# Side-chain substitutions in a nanobody modelled against a PqqA binding protein

The starting design was a nanobody that sat with its CDR2 and CDR3 loops against a largely helical surface of the target, a PqqA binding protein from Gammaproteobacteria. All structures and binding changes described here were computed, not measured.

Target sequence: MTLTVPKMNPLFRLQFEKAQGCFVLLYPEGMVKLNESAAEILQLVDGSASVDEIHKQLQHKFPQAGDIRHDIEEFLLVAQEKRWISYV

Starting nanobody: QVQLQESGGGTVQPGGSLKLSCSAAPEIFSFFGLIGWFRQAPGQEREFVAGIYWRSGNTYYADSVKGRFTISRDNAMNAVYLQMNSVKAEDTAVYYCAARELSLFSRGAEEFDYWGQGTQVTVSS

Backbone model:
Amino acid sequence: MTLTVPKMNPLFRLQFEKAQGCFVLLYPEGMVKLNESAAEILQLVDGSASVDEIHKQLQHKFPQAGDIRHDIEEFLLVAQEKRWISYV
Amino acid sequence: QVQLQESGGGTVQPGGSLKLSCSAAPEIFSFFGLIGWFRQAPGQEREFVAGIYWRSGNTYYADSVKGRFTISRDNAMNAVYLQMNSVKAEDTAVYYCAARELSLFSRGAEEFDYWGQGTQVTVSS
Repeated sequence: MTLTVPKMNPLFRLQFEKAQGCFVLLYPEGMVKLNESAAEILQLVDGSASVDEIHKQLQHKFPQAGDIRHDIEEFLLVAQEKRWISYV
Repeated sequence: QVQLQESGGGTVQPGGSLKLSCSAAPEIFSFFGLIGWFRQAPGQEREFVAGIYWRSGNTYYADSVKGRFTISRDNAMNAVYLQMNSVKAEDTAVYYCAARELSLFSRGAEEFDYWGQGTQVTVSS
């Protein structure tokens, strides 16, 4: 089975917004505010890291979070549905 | 504000079956990442029963209900179901539908911020 590698849709740019105090996704017609968990996942979406690699990095970064794999997968499904990401 | 609504509670004989439902407004219900069921018997703390990820369909069960209860979802009907089979006296409780947004930081039972009002299930001989 080929590993799935997510990448950002070029129409969206991940950016920290001081006025909002959070990360946002900027696009031509506006912006979407992200909660901290969404922002952490999207910062690792670079068209190179697989979902497995993203999971490993986040599990390492948040060792007290318990098993976060399904939360990551669920978010990536939401992001794909909203066309924030696609897969290589 | 999000409102979850349970239905399907009632009285059932030991060894019997009952199906609980949980629903919300369509656009609001699909906002959650994880939806599940908790239960509370008198004098006890709420305990996790089962959960399902809305989009992926991945499920979790408490050890006390594995093999007897099944959680499922119907995306078209914007509903989550708990099929309770082979019920026991210890399953008697108020059952609550609960939901949380996706989170990487906090994993305890207290992660669920959205709750229904509860539906009573009574297992009686």

Residues are numbered sequentially along each chain, not by an antibody scheme. CDR2 lay along the target helix bearing His70, Asp71 and Glu74. CDR3 reached the target's Ser37 and nearby hydrophobic residues, while its Arg100 and Arg107 formed salt bridges with target Asp71. Each round introduced substitutions into the template, the best design up to that point.

## 1. Leu104Lys + Phe105Asp

In CDR3, Leu104 packed against the target's Ser37, Ile41, Leu58 and Ile68, and Phe105 against its Glu36, Ser37 and Phe62. Replacing both with charged residues gave a far poorer predicted binder. No reliable binding arrangement emerged, probably because charges are costly to bury against a largely hydrophobic patch, although the two effects could not be separated.

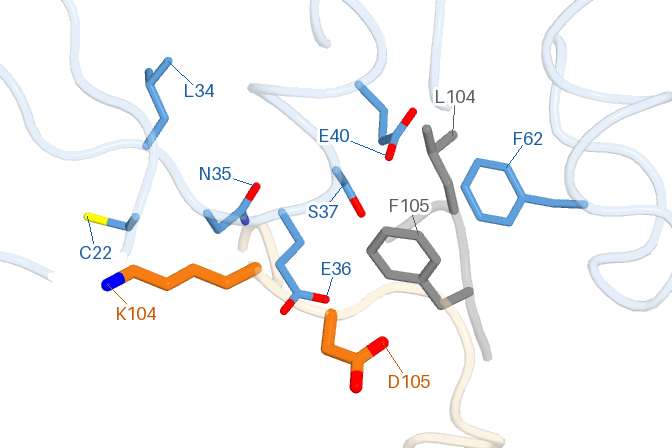
Leu104Lys + Phe105Asp laid onto the earlier pose near target Glu36, Ser37 and Phe62, with old side chains gray, new ones orange and target residues blue. These views use one predicted model apiece and draw its polar contacts as dashes; the description keeps to bonds found in a majority of the models.

## 2. Tyr53Gly

Tyr53 in CDR2 rested on the target's His70, Asp71 and Glu74 and hydrogen-bonded to Asp71. With glycine there, the design came out far behind in the prediction. It could not be placed with confidence, suggesting that the ring and its hydroxyl anchored the loop.

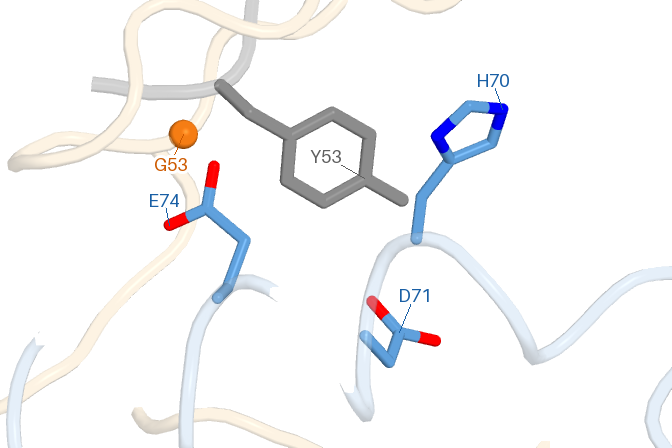
Tyr53Gly beside target His70, Asp71 and Glu74.

## 3. Asn58Tyr

The nanobody's Asn58, also in CDR2, lay against target His70. Tyrosine made a better predicted binder, which became the template. The partner remained His70, but an aromatic ring plausibly covered the imidazole more fully than a small amide had.

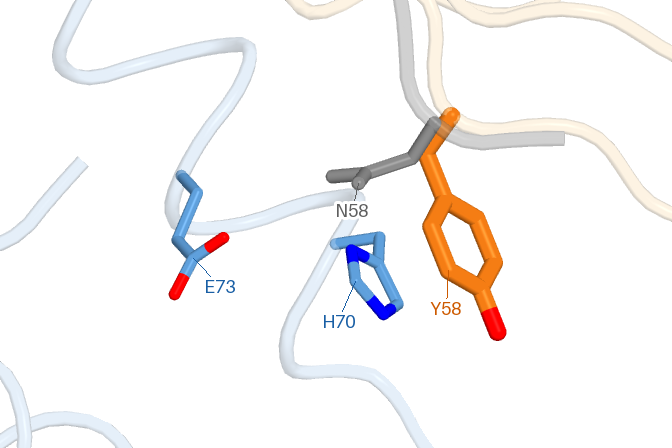
Asn58Tyr beside target His70 and Glu73.

## 4. Gly33Ala + Arg55Lys

Gly33 in CDR1 only grazed target Glu74. Arg55 in CDR2 packed on the target's Glu74, Leu77 and Val78 and formed a salt bridge with its Glu81. The variant came out ahead in the prediction and was carried forward.

Lys55 kept the arginine's contacts, and Ala33 lightly touched target Asp71 and Glu74. In CDR3, Leu102 gained a backbone hydrogen bond to target Asn35 and packing on Ala38, while the Ser103 backbone bonded to target Asp71. Better seating of CDR3 may explain the gain, but neither substitution could be credited alone.

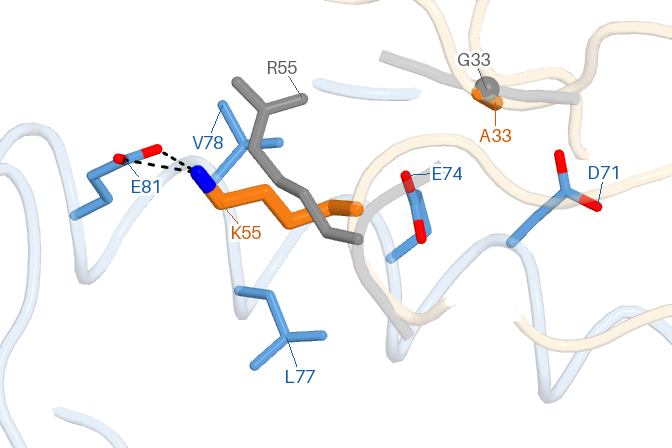
Gly33Ala + Arg55Lys with target Asp71, Glu74, Leu77, Val78 and Glu81.

## 5. Tyr53Gly + Ser56Thr + Leu104Pro

Tyr53 still sat on the target helix, Ser56 in CDR2 hydrogen-bonded to target Glu74, and Leu104 filled the hydrophobic patch, now including target Phe62. Together, these substitutions left the design far behind in the prediction.

Thr56 kept the serine's bonds, but Gly53 scarcely reached the target. Pro104 packed only on target Ser37 and Ile68 and lost the leucine's backbone hydrogen bond to Ser37. Two anchors had probably been weakened at once.

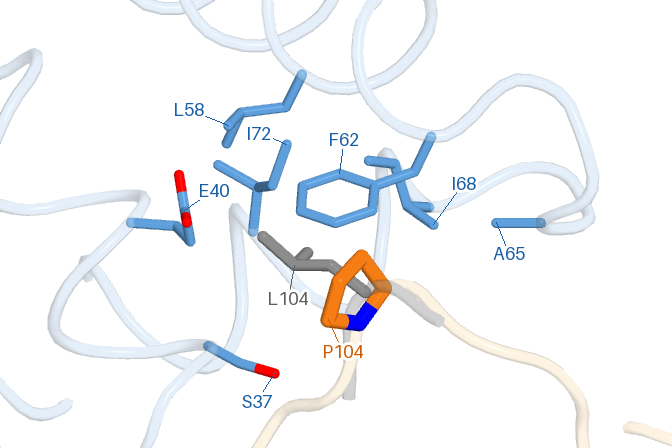
Leu104Pro among target Ser37, Leu58, Phe62 and Ile68.

## 6. Tyr53Gly

The tyrosine spanning target His70, Asp71 and Glu74 was replaced alone in the updated template. The result was a much poorer predicted binder. Gly53 merely brushed Glu74, Ser103 lost its bond to Asp71, and Leu104 left target Leu58, so the ring apparently helped position CDR3 too.

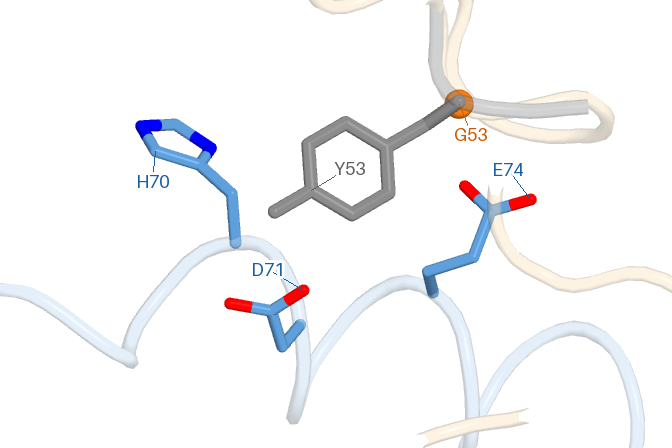
Tyr53Gly with target His70, Asp71 and Glu74.

## 7. Ser56Thr

Ser56 bonded to target Glu74 through both its backbone and its hydroxyl. Threonine came out about level in the prediction, and the template was kept. Both bonds survived, and the added packing on Glu74 seemed to matter little.

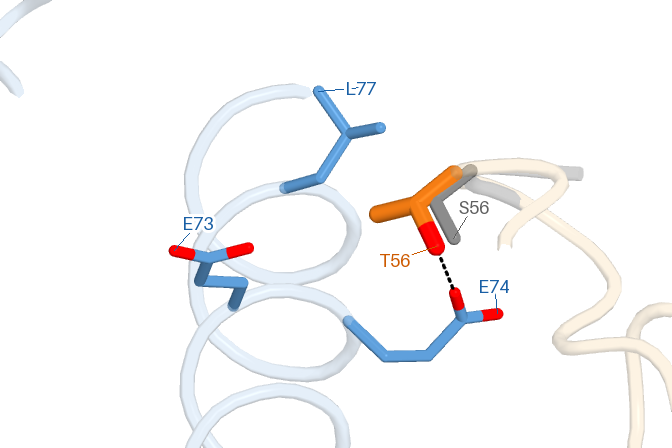
Ser56Thr near target Glu73, Glu74 and Leu77.

## 8. Lys55Arg + Ser106Gly

Lys55 lay along target Glu74, Leu77 and Val78 and paired with Glu81, whereas Ser106 in CDR3 hardly touched target Ala65. This pair produced a better predicted binder and the next template.

The contacts did not explain why. Arg55 lacked the Leu77 contact and the salt bridge in this model, Ser103 lost its bond to target Asp71, and Gly106 remained peripheral. Glycine may have eased the loop's conformation, but it was not tested alone.

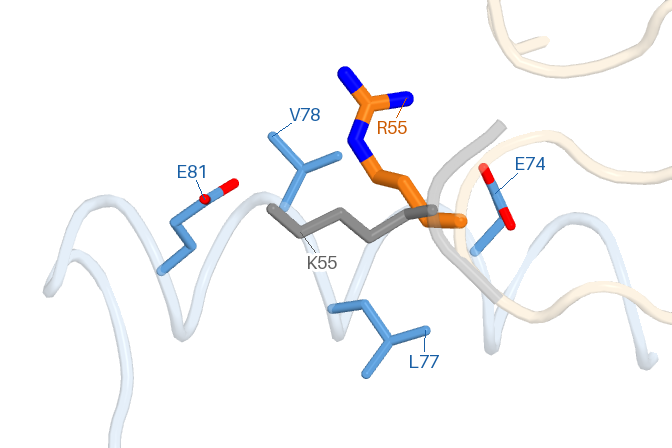
Lys55Arg along target Glu74, Leu77, Val78 and Glu81.

## 9. Tyr53Gly

Tyr53 had retained its packing and its hydrogen bond to target Asp71. Glycine in its place fell far behind in the prediction. Those contacts vanished, Arg55 shifted its packing from target Glu74 to Leu77, and Leu104 lost target Leu58, again suggesting that the tyrosine supported both loops.

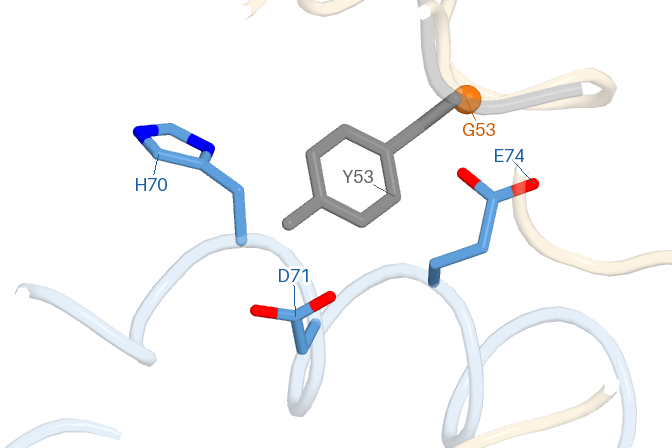
Tyr53Gly facing target His70, Asp71 and Glu74.

## 10. Leu104Pro

Leu104 packed on the target's Ser37, Ile41, Leu58, Phe62 and Ile68, with a backbone hydrogen bond to Ser37. Proline alone made a far poorer predicted binder.

Pro104 made only glancing contact with Ser37, and Leu102 came away from target Ala38 and Ile41. Proline has no backbone NH, restricts loop shape and lacks leucine's reach, any of which could have unseated CDR3.

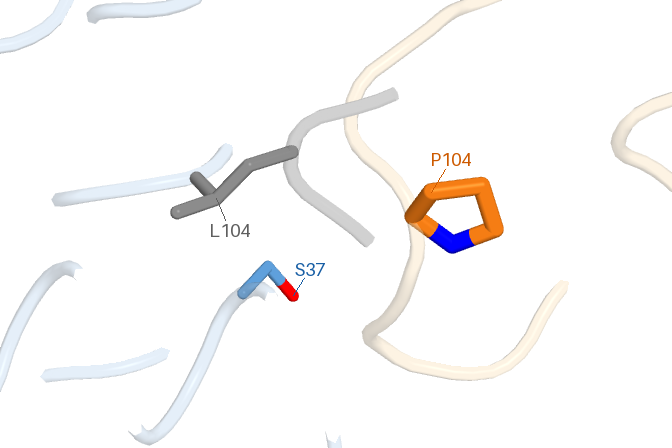
Leu104Pro near target Ser37, with the old binder laid onto the new pose.

## 11. Phe31Ser + Tyr53Gly

Phe31 in CDR1 had no persistent target contact, while Tyr53 held its usual place on the helix. In the prediction, the double variant came out far behind. Ser31 also stayed clear of the target, and Gly53 only skimmed target Glu74. Loss of the tyrosine, damaging by itself, was probably sufficient.

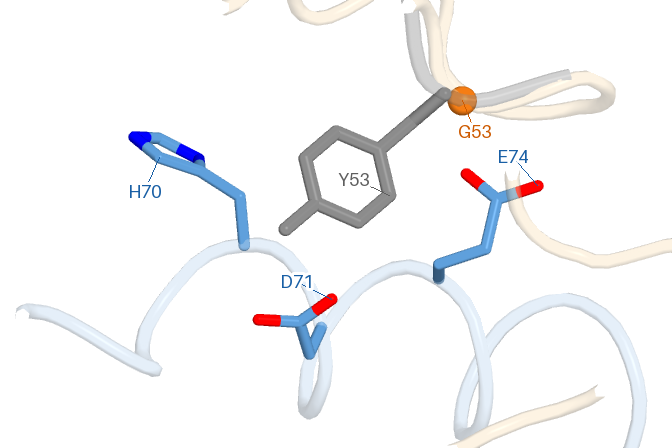
Tyr53Gly next to target His70, Asp71 and Glu74.

## 12. Trp54Lys

Trp54 in CDR2 engaged target Glu74 through a backbone hydrogen bond alone. Lysine gave a poorer predicted binder. The bond persisted, but no salt bridge formed despite the acidic surroundings. Phe105 lost target Glu36 and Arg107 gained a bond to the target's Asp67 backbone, shifts that offered no clear explanation.

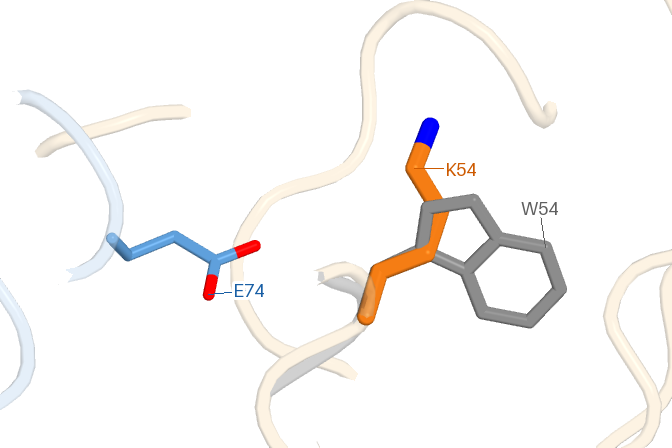
Trp54Lys beside target Glu74.

## 13. Leu102Ile + Leu104Tyr

Leu102 in CDR3 packed on the target's Ser37, Ala38, Ile41, Asp71 and Phe75, next to Leu104 in the hydrophobic patch. The combination was a much poorer predicted binder.

Ile102 kept the backbone bond to target Asn35 but packed only on Phe75 and Val78. Tyr104 reached target Glu40 while losing Leu58, Ile68 and the bond to Ser37. Shape therefore seemed to matter as well as hydrophobicity, at one position or both.

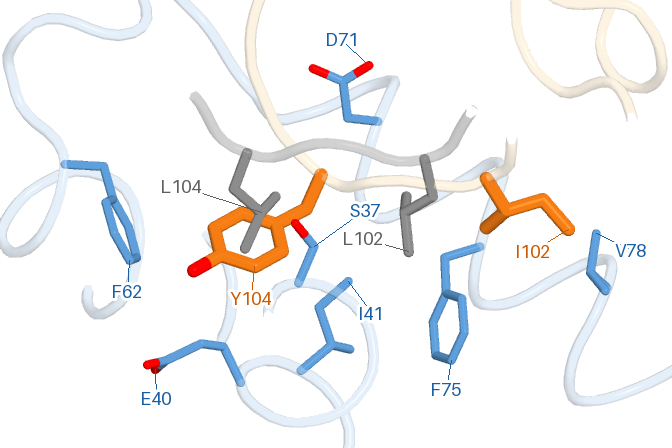
Leu102Ile + Leu104Tyr with target Ser37, Glu40, Ile41, Phe62, Phe75 and Val78.

## 14. Tyr53Gly + Ser56Thr + Leu104Pro

This combination returned on the newer template, where Tyr53 and Ser56 held the target helix and Leu104 the hydrophobic patch. It trailed far behind in the prediction. Thr56 preserved the bonds to target Glu74, but Gly53 and Pro104 hardly met the target, consistent with the harm each had done alone.

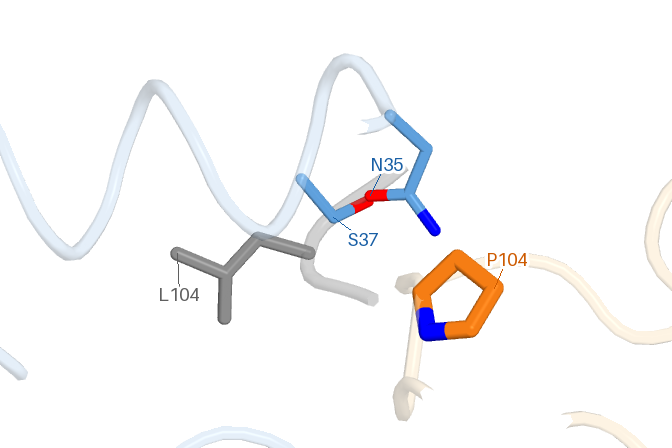
Leu104Pro near target Asn35 and Ser37, with the old binder laid onto the new pose.

## 15. Ser103Ala + Leu104Asn

Ser103 lightly touched target Ser37 and Asp71, beside the well-packed Leu104. Changing both yielded a far poorer predicted binder.

Asn104 made only slight contacts. Ala103 moved onto target Ser37, Ala38 and Phe75, Phe105 took up target Ile41 and Ile68, and Leu102 lost much of its packing. The loop had apparently rearranged, perhaps because a polar amide suited the hydrophobic patch badly.

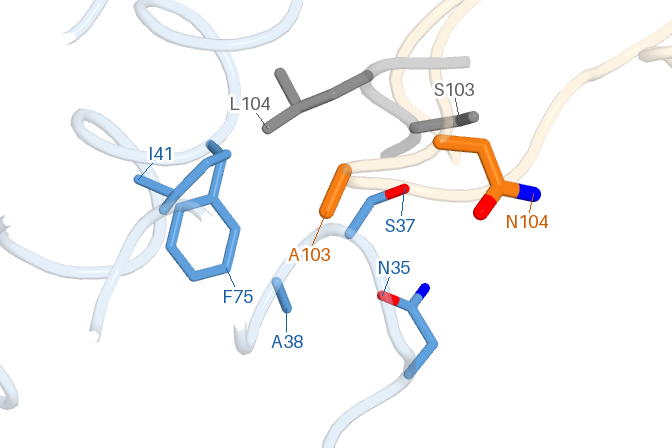
Ser103Ala + Leu104Asn near target Ser37, Ala38, Ile41 and Phe75, with the old binder laid onto the new pose.

## 16. Ala33Val + Leu104Met

Ala33 just brushed target Glu74, and Leu104 reached across the patch to target Leu58. Valine and methionine together came out far behind in the prediction.

Val33 remained marginal. Met104 kept most of the packing and added target Glu40, but lost Leu58 and the backbone bond to Ser37. An unbranched side chain may have fitted less well, though valine could also have crowded the loops.

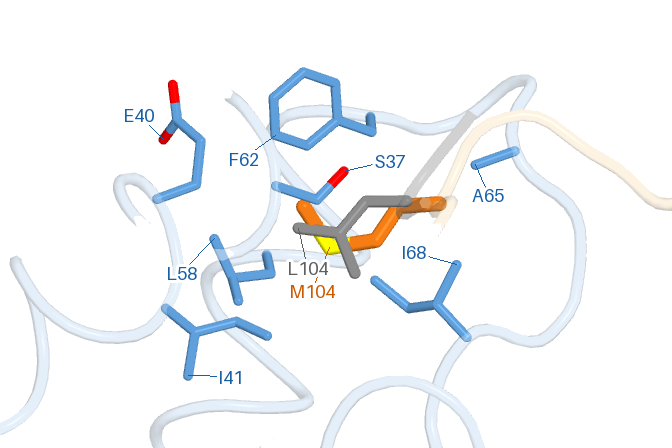
Leu104Met among target Ser37, Glu40, Ile41, Leu58, Phe62 and Ile68.

## 17. Tyr53Asn + Ser103Leu

Tyr53 covered target His70, Asp71 and Glu74, whereas Ser103 made only light contacts. This variant was a far poorer predicted binder, for which no dependable placement was found. Asparagine can hydrogen-bond but probably could not replace the ring, and the bulkier Leu103 may have added strain.

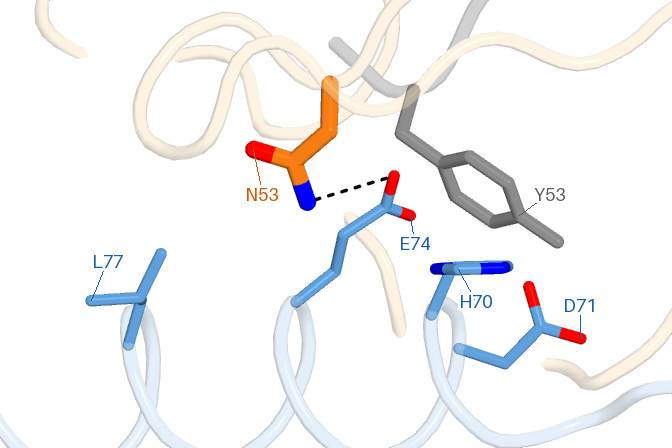
Tyr53Asn with target His70, Asp71, Glu74 and Leu77.

## 18. Trp54Asp + Ser56Thr + Phe105His

Trp54 and Ser56 hydrogen-bonded to target Glu74, and Phe105 packed on target Glu36 and Phe62. The triple variant came out ahead in the prediction and became the template.

His105 stayed against Phe62 and hydrogen-bonded to Glu36, so a polar ring plausibly suited this edge of the patch. Thr56 and Arg55 packed on target Leu77, while Arg107 bonded to the target's Asp67 backbone and regained its salt bridge with Asp71. Asp54 kept the backbone bond but put a like charge near Glu74. The gain could not be assigned to any one substitution.

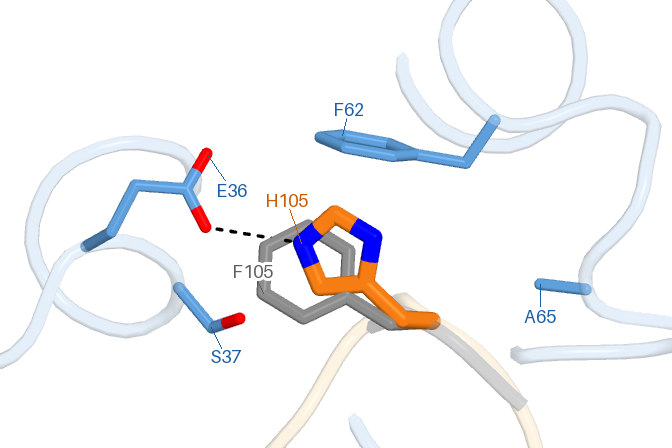
Phe105His near target Glu36, Ser37, Phe62 and Ala65.

## 19. Leu102Arg + Ser103Thr

Leu102 bonded through its backbone to target Asn35 and packed on residues including Ala38, Ile41 and Phe75. Ser103 grazed target Ser37 and Asp71. The pair dropped far behind in the prediction.

Both new residues made only faint contacts, His105 lost its bond to target Glu36, and Arg107 its salt bridge. A long, charged side chain probably fitted poorly in the leucine's place, although Thr103 may have contributed.

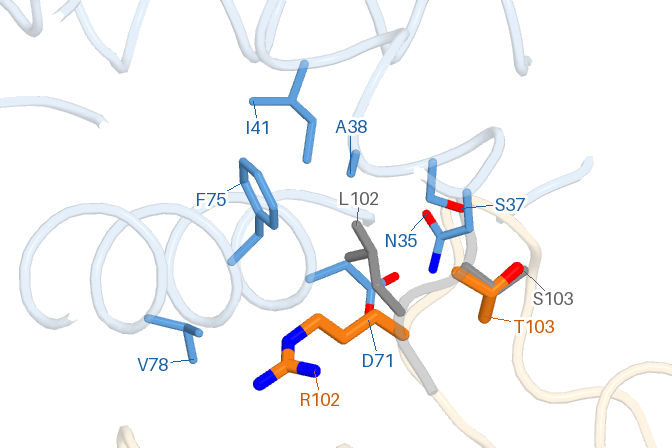
Leu102Arg + Ser103Thr near target Asn35, Ser37, Ala38, Ile41 and Phe75.

## The resulting design and the target's preferences

The best design came from round 18 and carried Gly33Ala + Trp54Asp + Ser56Thr + Asn58Tyr + Phe105His + Ser106Gly. It was a far better predicted binder than the starting nanobody, with a confidently modelled interface.

Best design: QVQLQESGGGTVQPGGSLKLSCSAAPEIFSFFALIGWFRQAPGQEREFVAGIYDRTGYTYYADSVKGRFTISRDNAMNAVYLQMNSVKAEDTAVYYCAARELSLHGRGAEEFDYWGQGTQVTVSS

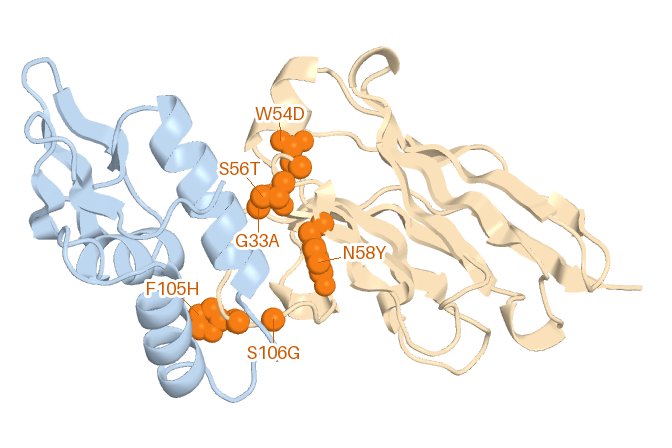
The whole final complex, with the target pale blue, the binder pale orange and side chains that differ from the start as orange spheres.

The predictions favored two anchors on the nanobody: Tyr53, with its ring on the target helix and a hydrogen bond to Asp71, and Leu104, against target Ile41, Leu58, Phe62 and Ile68. Leu102 packed alongside, although it was never changed alone.

Around these, the predictions favored tyrosine at binder position 58 against target His70, and accepted serine or threonine at 56 for bonding to target Glu74. A long, basic side chain at 55 could reach target Glu81, while Arg100 and Arg107, never varied, paired with target Asp71. The best design also had a polar ring at 105 and small residues at 33 and 106, each supported only in combination.

The predictions argued against shrinking Tyr53, placing proline at 104, or adding lysine at 54 merely because the target was acidic. Every variant that replaced either CDR3 leucine fell far behind, even with another hydrophobic residue, so the favored course was to preserve these anchors and refine their surroundings.